An exposed phenylalanine sat in the loops of this site, offering a greasy ring on a surface that also carried an isoleucine, a tryptophan and several acidic side chains. The target was a pentapeptide repeat family protein from Cyanophyceae, and the binder was a helical minibinder of 63 residues.

Target sequence: MPRVTTAEELLAEYAAGERNFQESNLVGVDLVRATLQGANLRGANLSFGKLSGINLQEADLRGADLSSANLMGANLRGANLWEANLIGADLSFADLREANLHGAYLWEAKLTRAQLQGSDLSGAKIGGAVLTGADLSGAILPDGTVQPWAAPSASKAE

Starting binder: MGGLKPKEDYPAYRAMKAAFEKAKARGKSDEEILDAVLRAAKANGVEEQYGRLAFERLKEASQ

Here is the predicted structure of the unmutated complex.
């Protein structure tokens, strides 16, 4: 299992077909708009990462440290973020549809206009999180209740 | 961050952010703001390298 420490090393191994990068130390790494769909980054340290626009669709990020990462516009659709550390992360405009965020630490995370449809936020810690404009249709909320799939807000009487 | 668990990370994160915002609101230089952030990091068991990263991230976020 390669434990990589630079973006160049990681991307070269990924291009060669490697998918297992669990517990890699990638603090502050620059992976802006990188393609890492399906990567196993379980327990990896991606804190302070420059990850805007990254494709982590269906990646395994269980227990990963993403604290203070810039994940603006990231594709995290179907990613497994079980108990991931997302303290202070910027997930504005991120695609988190059907992501597993069970027990994730989202204290003061920015989720402005994030797509959270069908995600699992049960047990997530969201104190101080900014959810302005986020779409939670069909999500399991932190208290375990399910947000109904609602008509678009533009179609509702005010 | 810094090898701390999320529950220990959160108080440290808040302390560094508060130090950054206070010094910035007082019109301090980048060097003085960094110094304030690093003092908050040390007080909360955060290694200097992560305090420096926090400063850079908070500076980026404030733009």
């Amino acid at each position: 299992m390669p434990r990589v420490t630079t973006a160049e090393e990681l991307l070269a191994e990924y291009a060669a077909g490697e998918r297992n990068f669990q517990e890699s130390n990638l603090v502050g790494v620059d992976l802006v708009r990188a393609t890492l769909q399906g990567a196993n980054l379980r327990g990896a340290n991606l804190s302070f990462g420059k990850l805007s626009g990254i494709n982590l669709q269906e990646a395994d990020l269980r227990g990963a440290d993403l604290s203070s990462a810039n994940l603006m516009g990231a594709n995290l659709r179907g990613a497994n973020l079980w108990e991931a550390n997302l303290i202070g992360a910027d997930l504005s405009f991120a695609d988190l549809r059907e992501a597993n965020l069970h027990g994730a630490y989202l204290w003061e995370a920015k989720l402005t206009r994030a797509q959270l449809q069908g995600s699992d936020l049960s047990g997530a810690k969201i104190g101080g999180a900014v959810l302005t404009g986020a779409d939670l249709s069909g999500a399991i909320l932190p208290d375990g209740t399910v947000q109904p799939w609602a008509a678009p807000s533009a179609s509702k009487a005010e | 961050m810094g090898g701390l668990k999320p529950k220990e990370d959160y108080p440290a994160y808040r302390a560094m952010k508060a130090a950054f915002e206070k010094a910035k609101a007082r019109g301090k230089s980048d060097e003085e703001i960094l110094d304030a952030v690093l003092r908050a990091a040390k007080a909360n068991g955060v290694e200097e390298q992560y305090g420096r990263l926090a400063f850079e991230r908070l500076k980026e976020a404030s733009q």

All structures here were modeled, so every effect on binding is a prediction, not a measurement. At the start, the binder's helix 1 lay against target I87, W107 and E108, while helix 3 covered target F48. Every swap below was made in the binder.

The first variant combined Y13H and L53F. Y13 had rested against target I87, G88 and E108, and L53 against target F48. Predicted binding was weaker than that of the starting design. H13 kept I87 and hydrogen-bonded to E108 but lost G88, while F53 added target V27 and G28. The smaller ring at 13 may have cost more than the extra packing repaid.

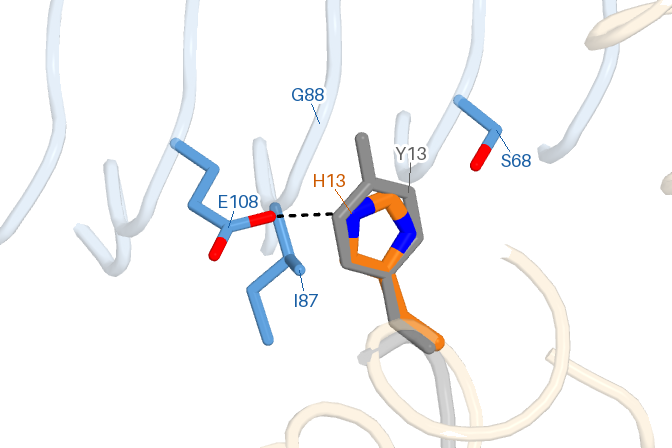
Y13H beside target I87, G88 and E108, with the old side chain gray, the new one orange and target residues blue. Here and below, any dashes link polar atoms that lie close in one sampled model; the description keeps to bonds found in a majority of the models.

Next came Y50N and A61M in helix 3, where Y50 had touched target V27 and A61 had no steady partner. The modeled binder held the target about as firmly, and the swaps were not kept. N50 lay against target F48 and M61 stayed free, suggesting that a ring at 50 was dispensable.

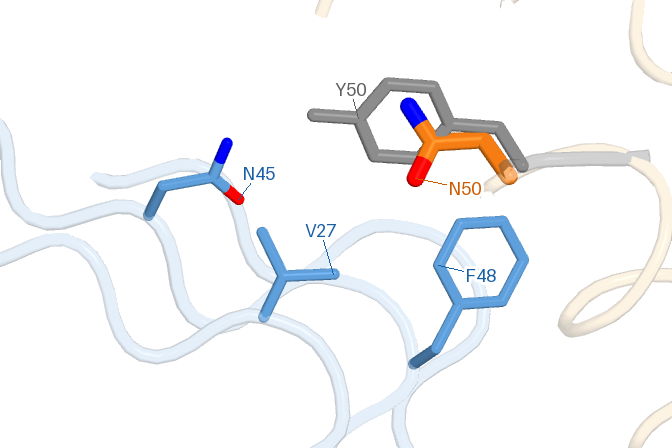
Y50N with target V27, N45 and F48.

Y10F, K17H and E60D went in together. Y10 had packed against target I87, W107 and E108 and hydrogen-bonded to E108, K17 had formed a salt bridge with that same glutamate, and E60 had grazed target N70. The trio appeared highly detrimental to predicted binding, and no reliable pose emerged. Removing both the tyrosine hydroxyl and the lysine's charge plausibly left E108 short of partners.

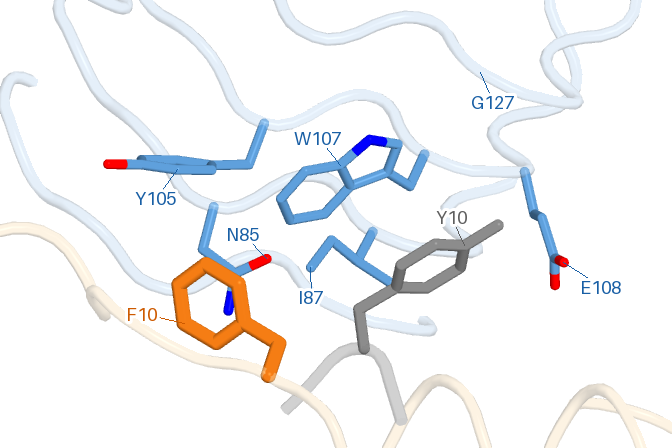
Y10F among target I87, W107 and E108.

Another variant carried Y13M, L53D and R57F. Y13 and L53 had covered target I87 and F48 respectively, while R57 had hydrogen-bonded to the backbone of target S68 and paired with target D90. The computed verdict was strongly detrimental, with no dependable placement. Phenylalanine cannot make arginine's polar bonds, and an aspartate probably made a poor neighbor for F48.

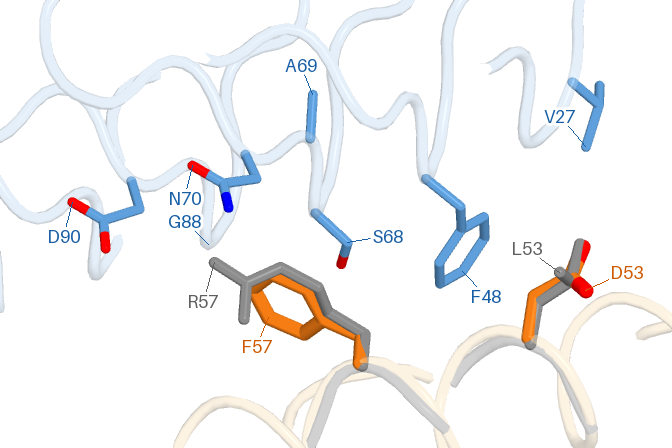
R57F and L53D overlaid on the earlier pose, near target F48, S68 and D90.

R14H and E60Y changed a salt-bridge partner of target E108 and a glancing contact with target N70. This variant's predicted binding was far weaker than that of the best design so far. Its pose was uncertain, but a short, mostly neutral histidine would be unlikely to preserve the ion pair.

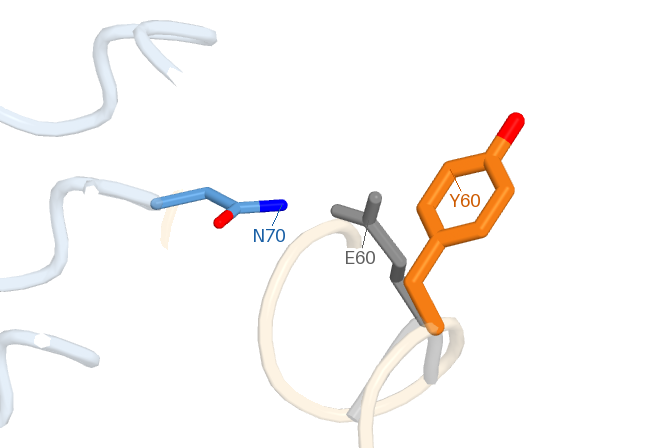
E60Y overlaid on the earlier pose, beside target N70.

K7V was paired with R57Y. K7 had only brushed target W107, whereas R57 had bonded to target S68 and D90. With these swaps, the binder was predicted to hold the target much less firmly and could not be placed with confidence. Losing the better-connected arginine seemed the likelier cause.

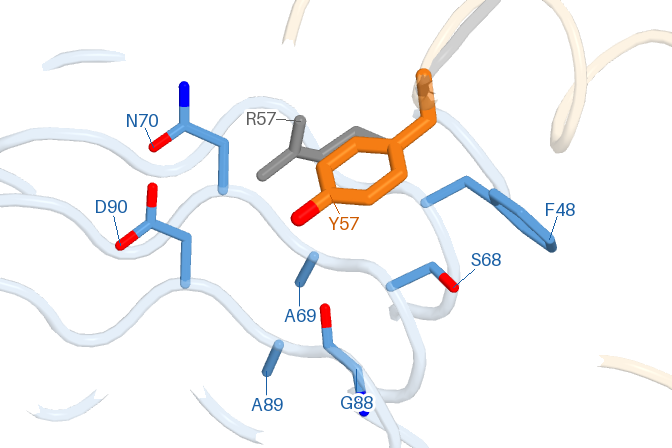
R57Y overlaid on the earlier pose, with target F48, S68 and D90.

R57Y was also tried with Y10R, replacing the ring that lay across target I87, W107 and E108. The pair appeared very harmful to computed binding and gave no trustworthy pose. An arginine at 10 could in principle pair with E108, but would probably cover the hydrophobic patch poorly.

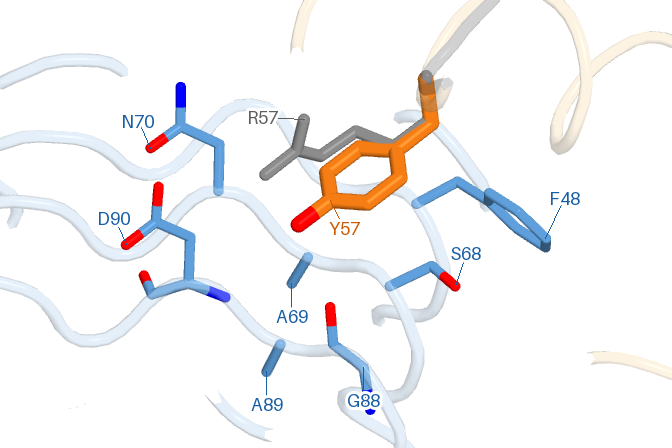
R57Y superimposed on the earlier pose, near target S68, N70 and D90.

Y10E, R57Y and E60R altered those same two positions plus the light contact with target N70. The predicted verdict was severely detrimental, and the pose was unresolved. E10 may have been repelled by target E108, and a new arginine at 60 did not rescue the combination.

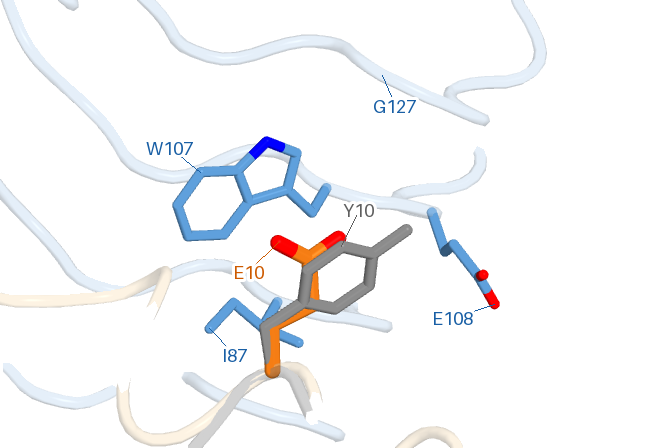
Y10E overlaid on the earlier pose, with target I87, W107 and E108.

L53R, A54H and E60R all fell in helix 3, where L53 and A54 had sat against target F48 and E60 near target N70. Modeled binding was much weaker than that of the best design so far, with no convincing pose. Larger polar side chains probably spoiled the close hydrophobic fit around F48.

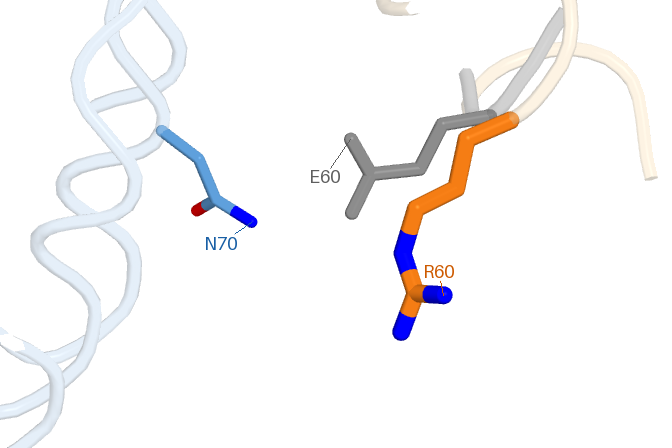
E60R overlaid on the earlier pose, beside target N70.

Y10M, Y13S and Y50V replaced three tyrosines, the first two over target I87 and E108 and the third on target V27. The binder was expected to hold the target far less firmly, and its position was uncertain. Since an earlier variant had tolerated losing Y50, the helix 1 rings were the stronger suspects.

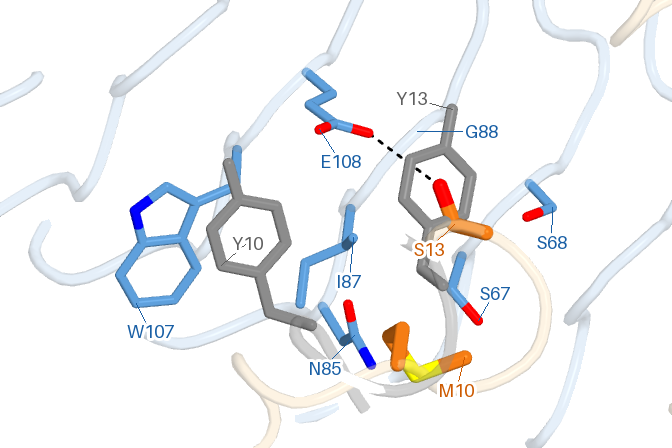
Y10M and Y13S with target I87, G88, W107 and E108.

L4M, in the opening loop, and R52K, in helix 3, changed residues without any steady target contact. The pair appeared beneficial to predicted binding, and this became the best design so far. M4 lightly touched target D65 and N85, K52 stayed off the interface, and binder M1 lost a backbone hydrogen bond to D65. These contacts did not clearly explain the gain.

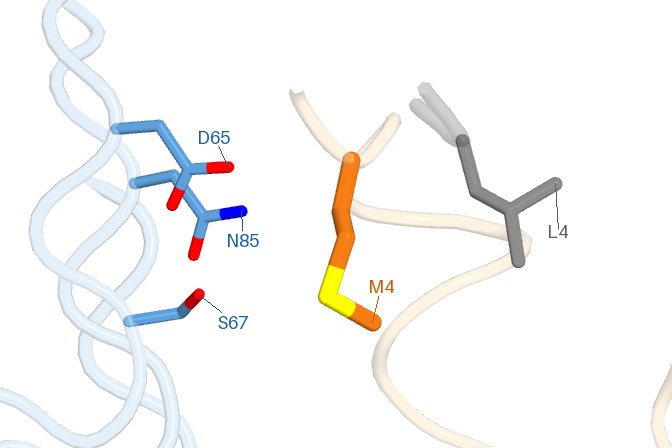
L4M near target D65, S67 and N85.

On that new background came P6V and L53W. P6 had nestled against target N85 and Y105, and L53 against target F48. The computed verdict was heavily detrimental, and no reliable pose was found. Proline may have shaped the start of helix 1, or tryptophan may have been too bulky.

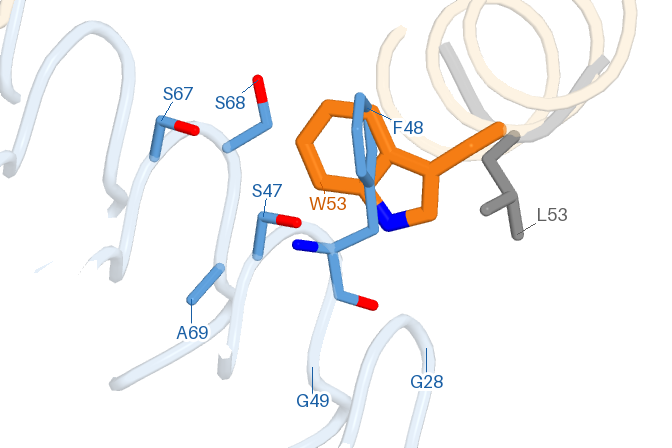
L53W overlaid on the earlier pose, among target S47, F48 and S68.

M4Y and R14N replaced the methionine skimming target D65 and N85 and the arginine paired with target E108. Predicted binding fell far below that of the best design so far, leaving the pose in doubt. A lost salt bridge or a crowded loop could each have been responsible.

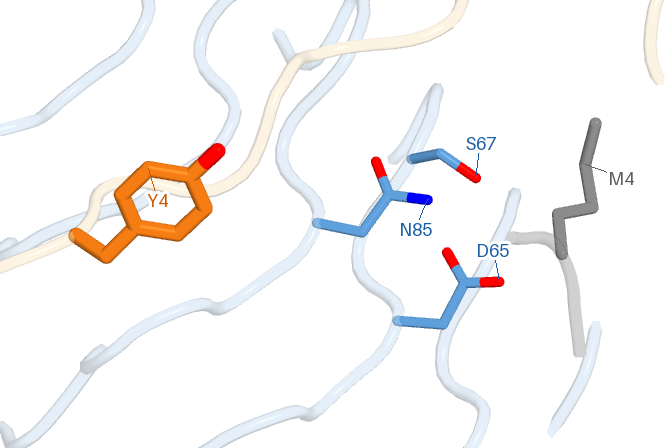
M4Y overlaid on the earlier pose, near target D65, S67 and N85.

R14E and L53S reversed the charge facing target E108 and shrank the side chain on target F48. With them, the modeled binder held the target much less firmly. It adopted a different pose, in which E14 had no steady partner and S53 hydrogen-bonded to target N85 and touched target I87. Charge repulsion and lost hydrophobic cover likely disfavored the original arrangement.

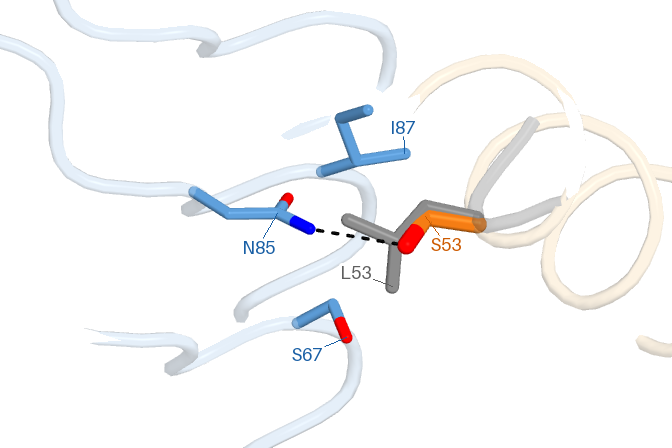
L53S with target S67, N85 and I87, the old binder overlaid on the new pose.

Y13H returned alongside L53I, again changing residues that covered target I87 and F48. The combination appeared strongly detrimental to predicted binding, with no dependable pose. The drop was larger than with Y13H and L53F, perhaps because a beta-branched isoleucine suited the helix less well, although the backgrounds also differed.

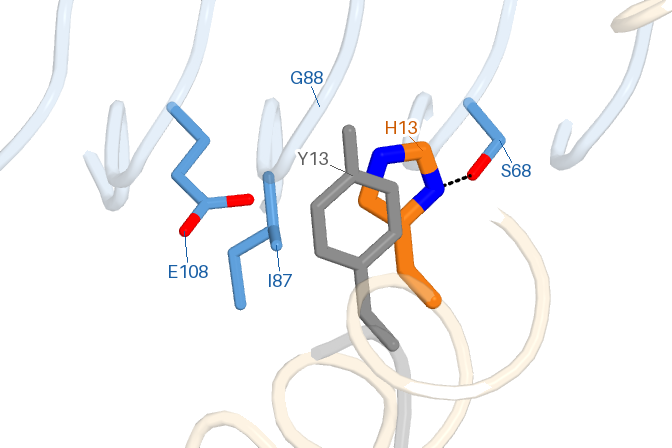
Y13H with target S68, I87, G88 and E108.

G3E was combined with R57Y. G3 had skimmed target N45 and D65, while R57 had engaged target S68, N70 and D90. The modeled verdict was very detrimental, and the binder could not be placed reliably. E3 may have been repelled by D65, though every variant lacking R57 had fared badly.

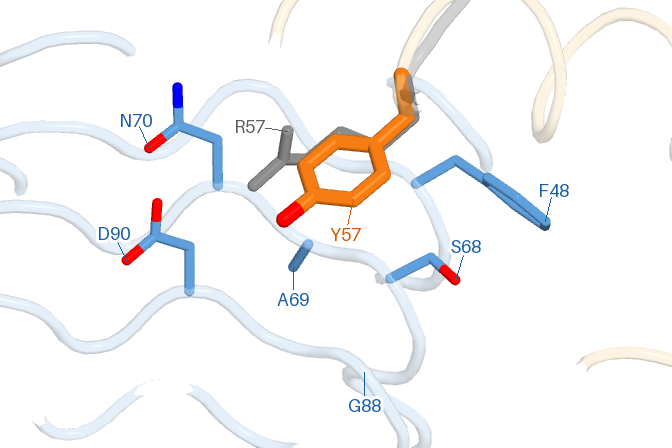
R57Y overlaid on the earlier pose, among target F48, S68, N70 and D90.

D9H came with N44Q. D9 had hydrogen-bonded to target N85 while sitting near the like charge of target D65, and N44, in helix 2, had no steady contact. Predicted binding was stronger than that of the best design so far, so both swaps were kept. H9 retained the N85 bond and added packing against target I87, Q44 stayed free, and binder M1 regained its backbone bond to D65. Relief of charge repulsion, together with the added packing, was a plausible reason.

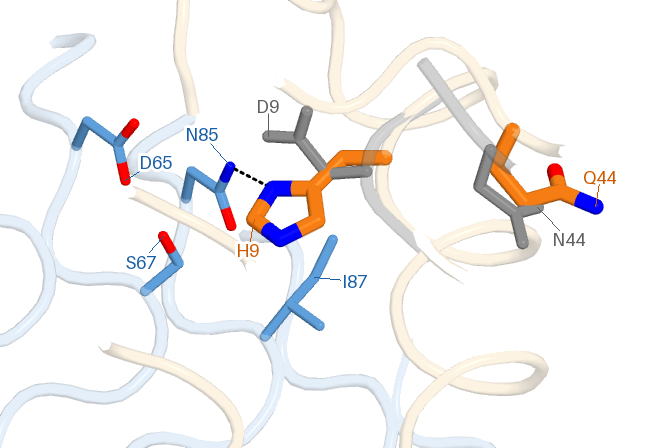
D9H and N44Q, with target D65, N85 and I87.

K5S, K22E and A61M then changed three residues with no lasting contact with the target. The binder was predicted to hold the target more firmly, and all three were kept. None of the new side chains made a steady contact either, so the interface offered no explanation.

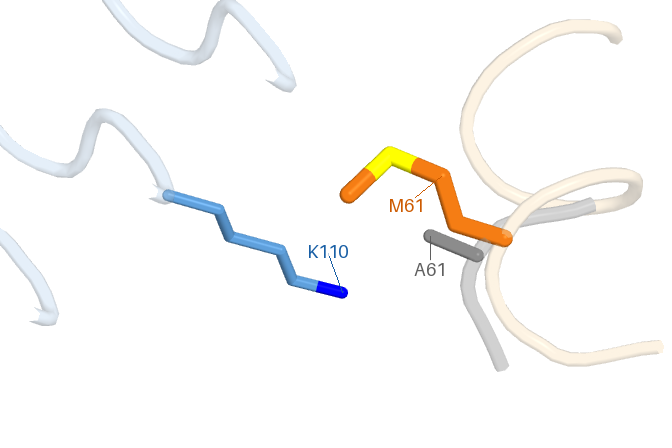
A61M with target K110.

That variant was the best overall, carrying L4M, K5S, D9H, K22E, N44Q, R52K and A61M. Its predicted binding was far better than the starting design's, and its interface was modeled with confidence.

Final binder: MGGMSPKEHYPAYRAMKAAFEEAKARGKSDEEILDAVLRAAKAQGVEEQYGKLAFERLKEMSQ

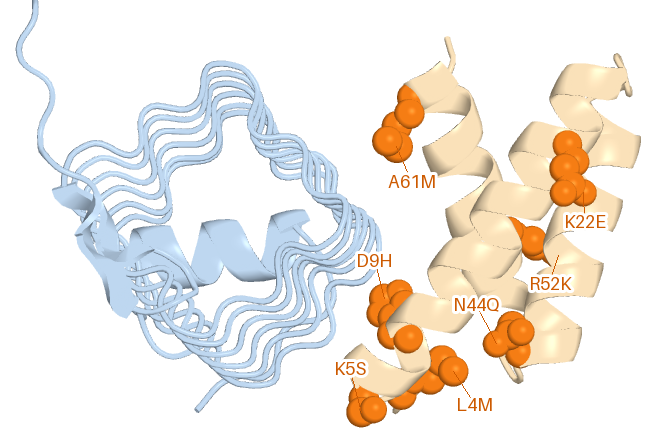
The whole final complex, with the target pale blue, the binder pale orange and side chains that differ from the start as orange spheres.

On helix 1, the predictions favored tyrosines at 10 and 13 over target I87 and E108, P6 against target N85 and Y105, and K17 paired with E108. At position 9 they favored histidine over an acid near target D65. R14 also looked worth keeping, since every variant replacing it did much worse, although its salt bridge was not among the final contacts.

On helix 3, they favored L53 and a small A54 against target F48, with position 50 apparently more forgiving. R57 ended up against target F48 and N70 and bonded to the S68 backbone, without its earlier salt bridge to D90. Because the swaps always came in groups, these assignments remain inferences. With that caveat, the predictions argued against stripping the helix 1 tyrosines, placing acids opposite target D65 or E108, putting charged or very bulky side chains at binder position 53, and trading R57 for an aromatic ring.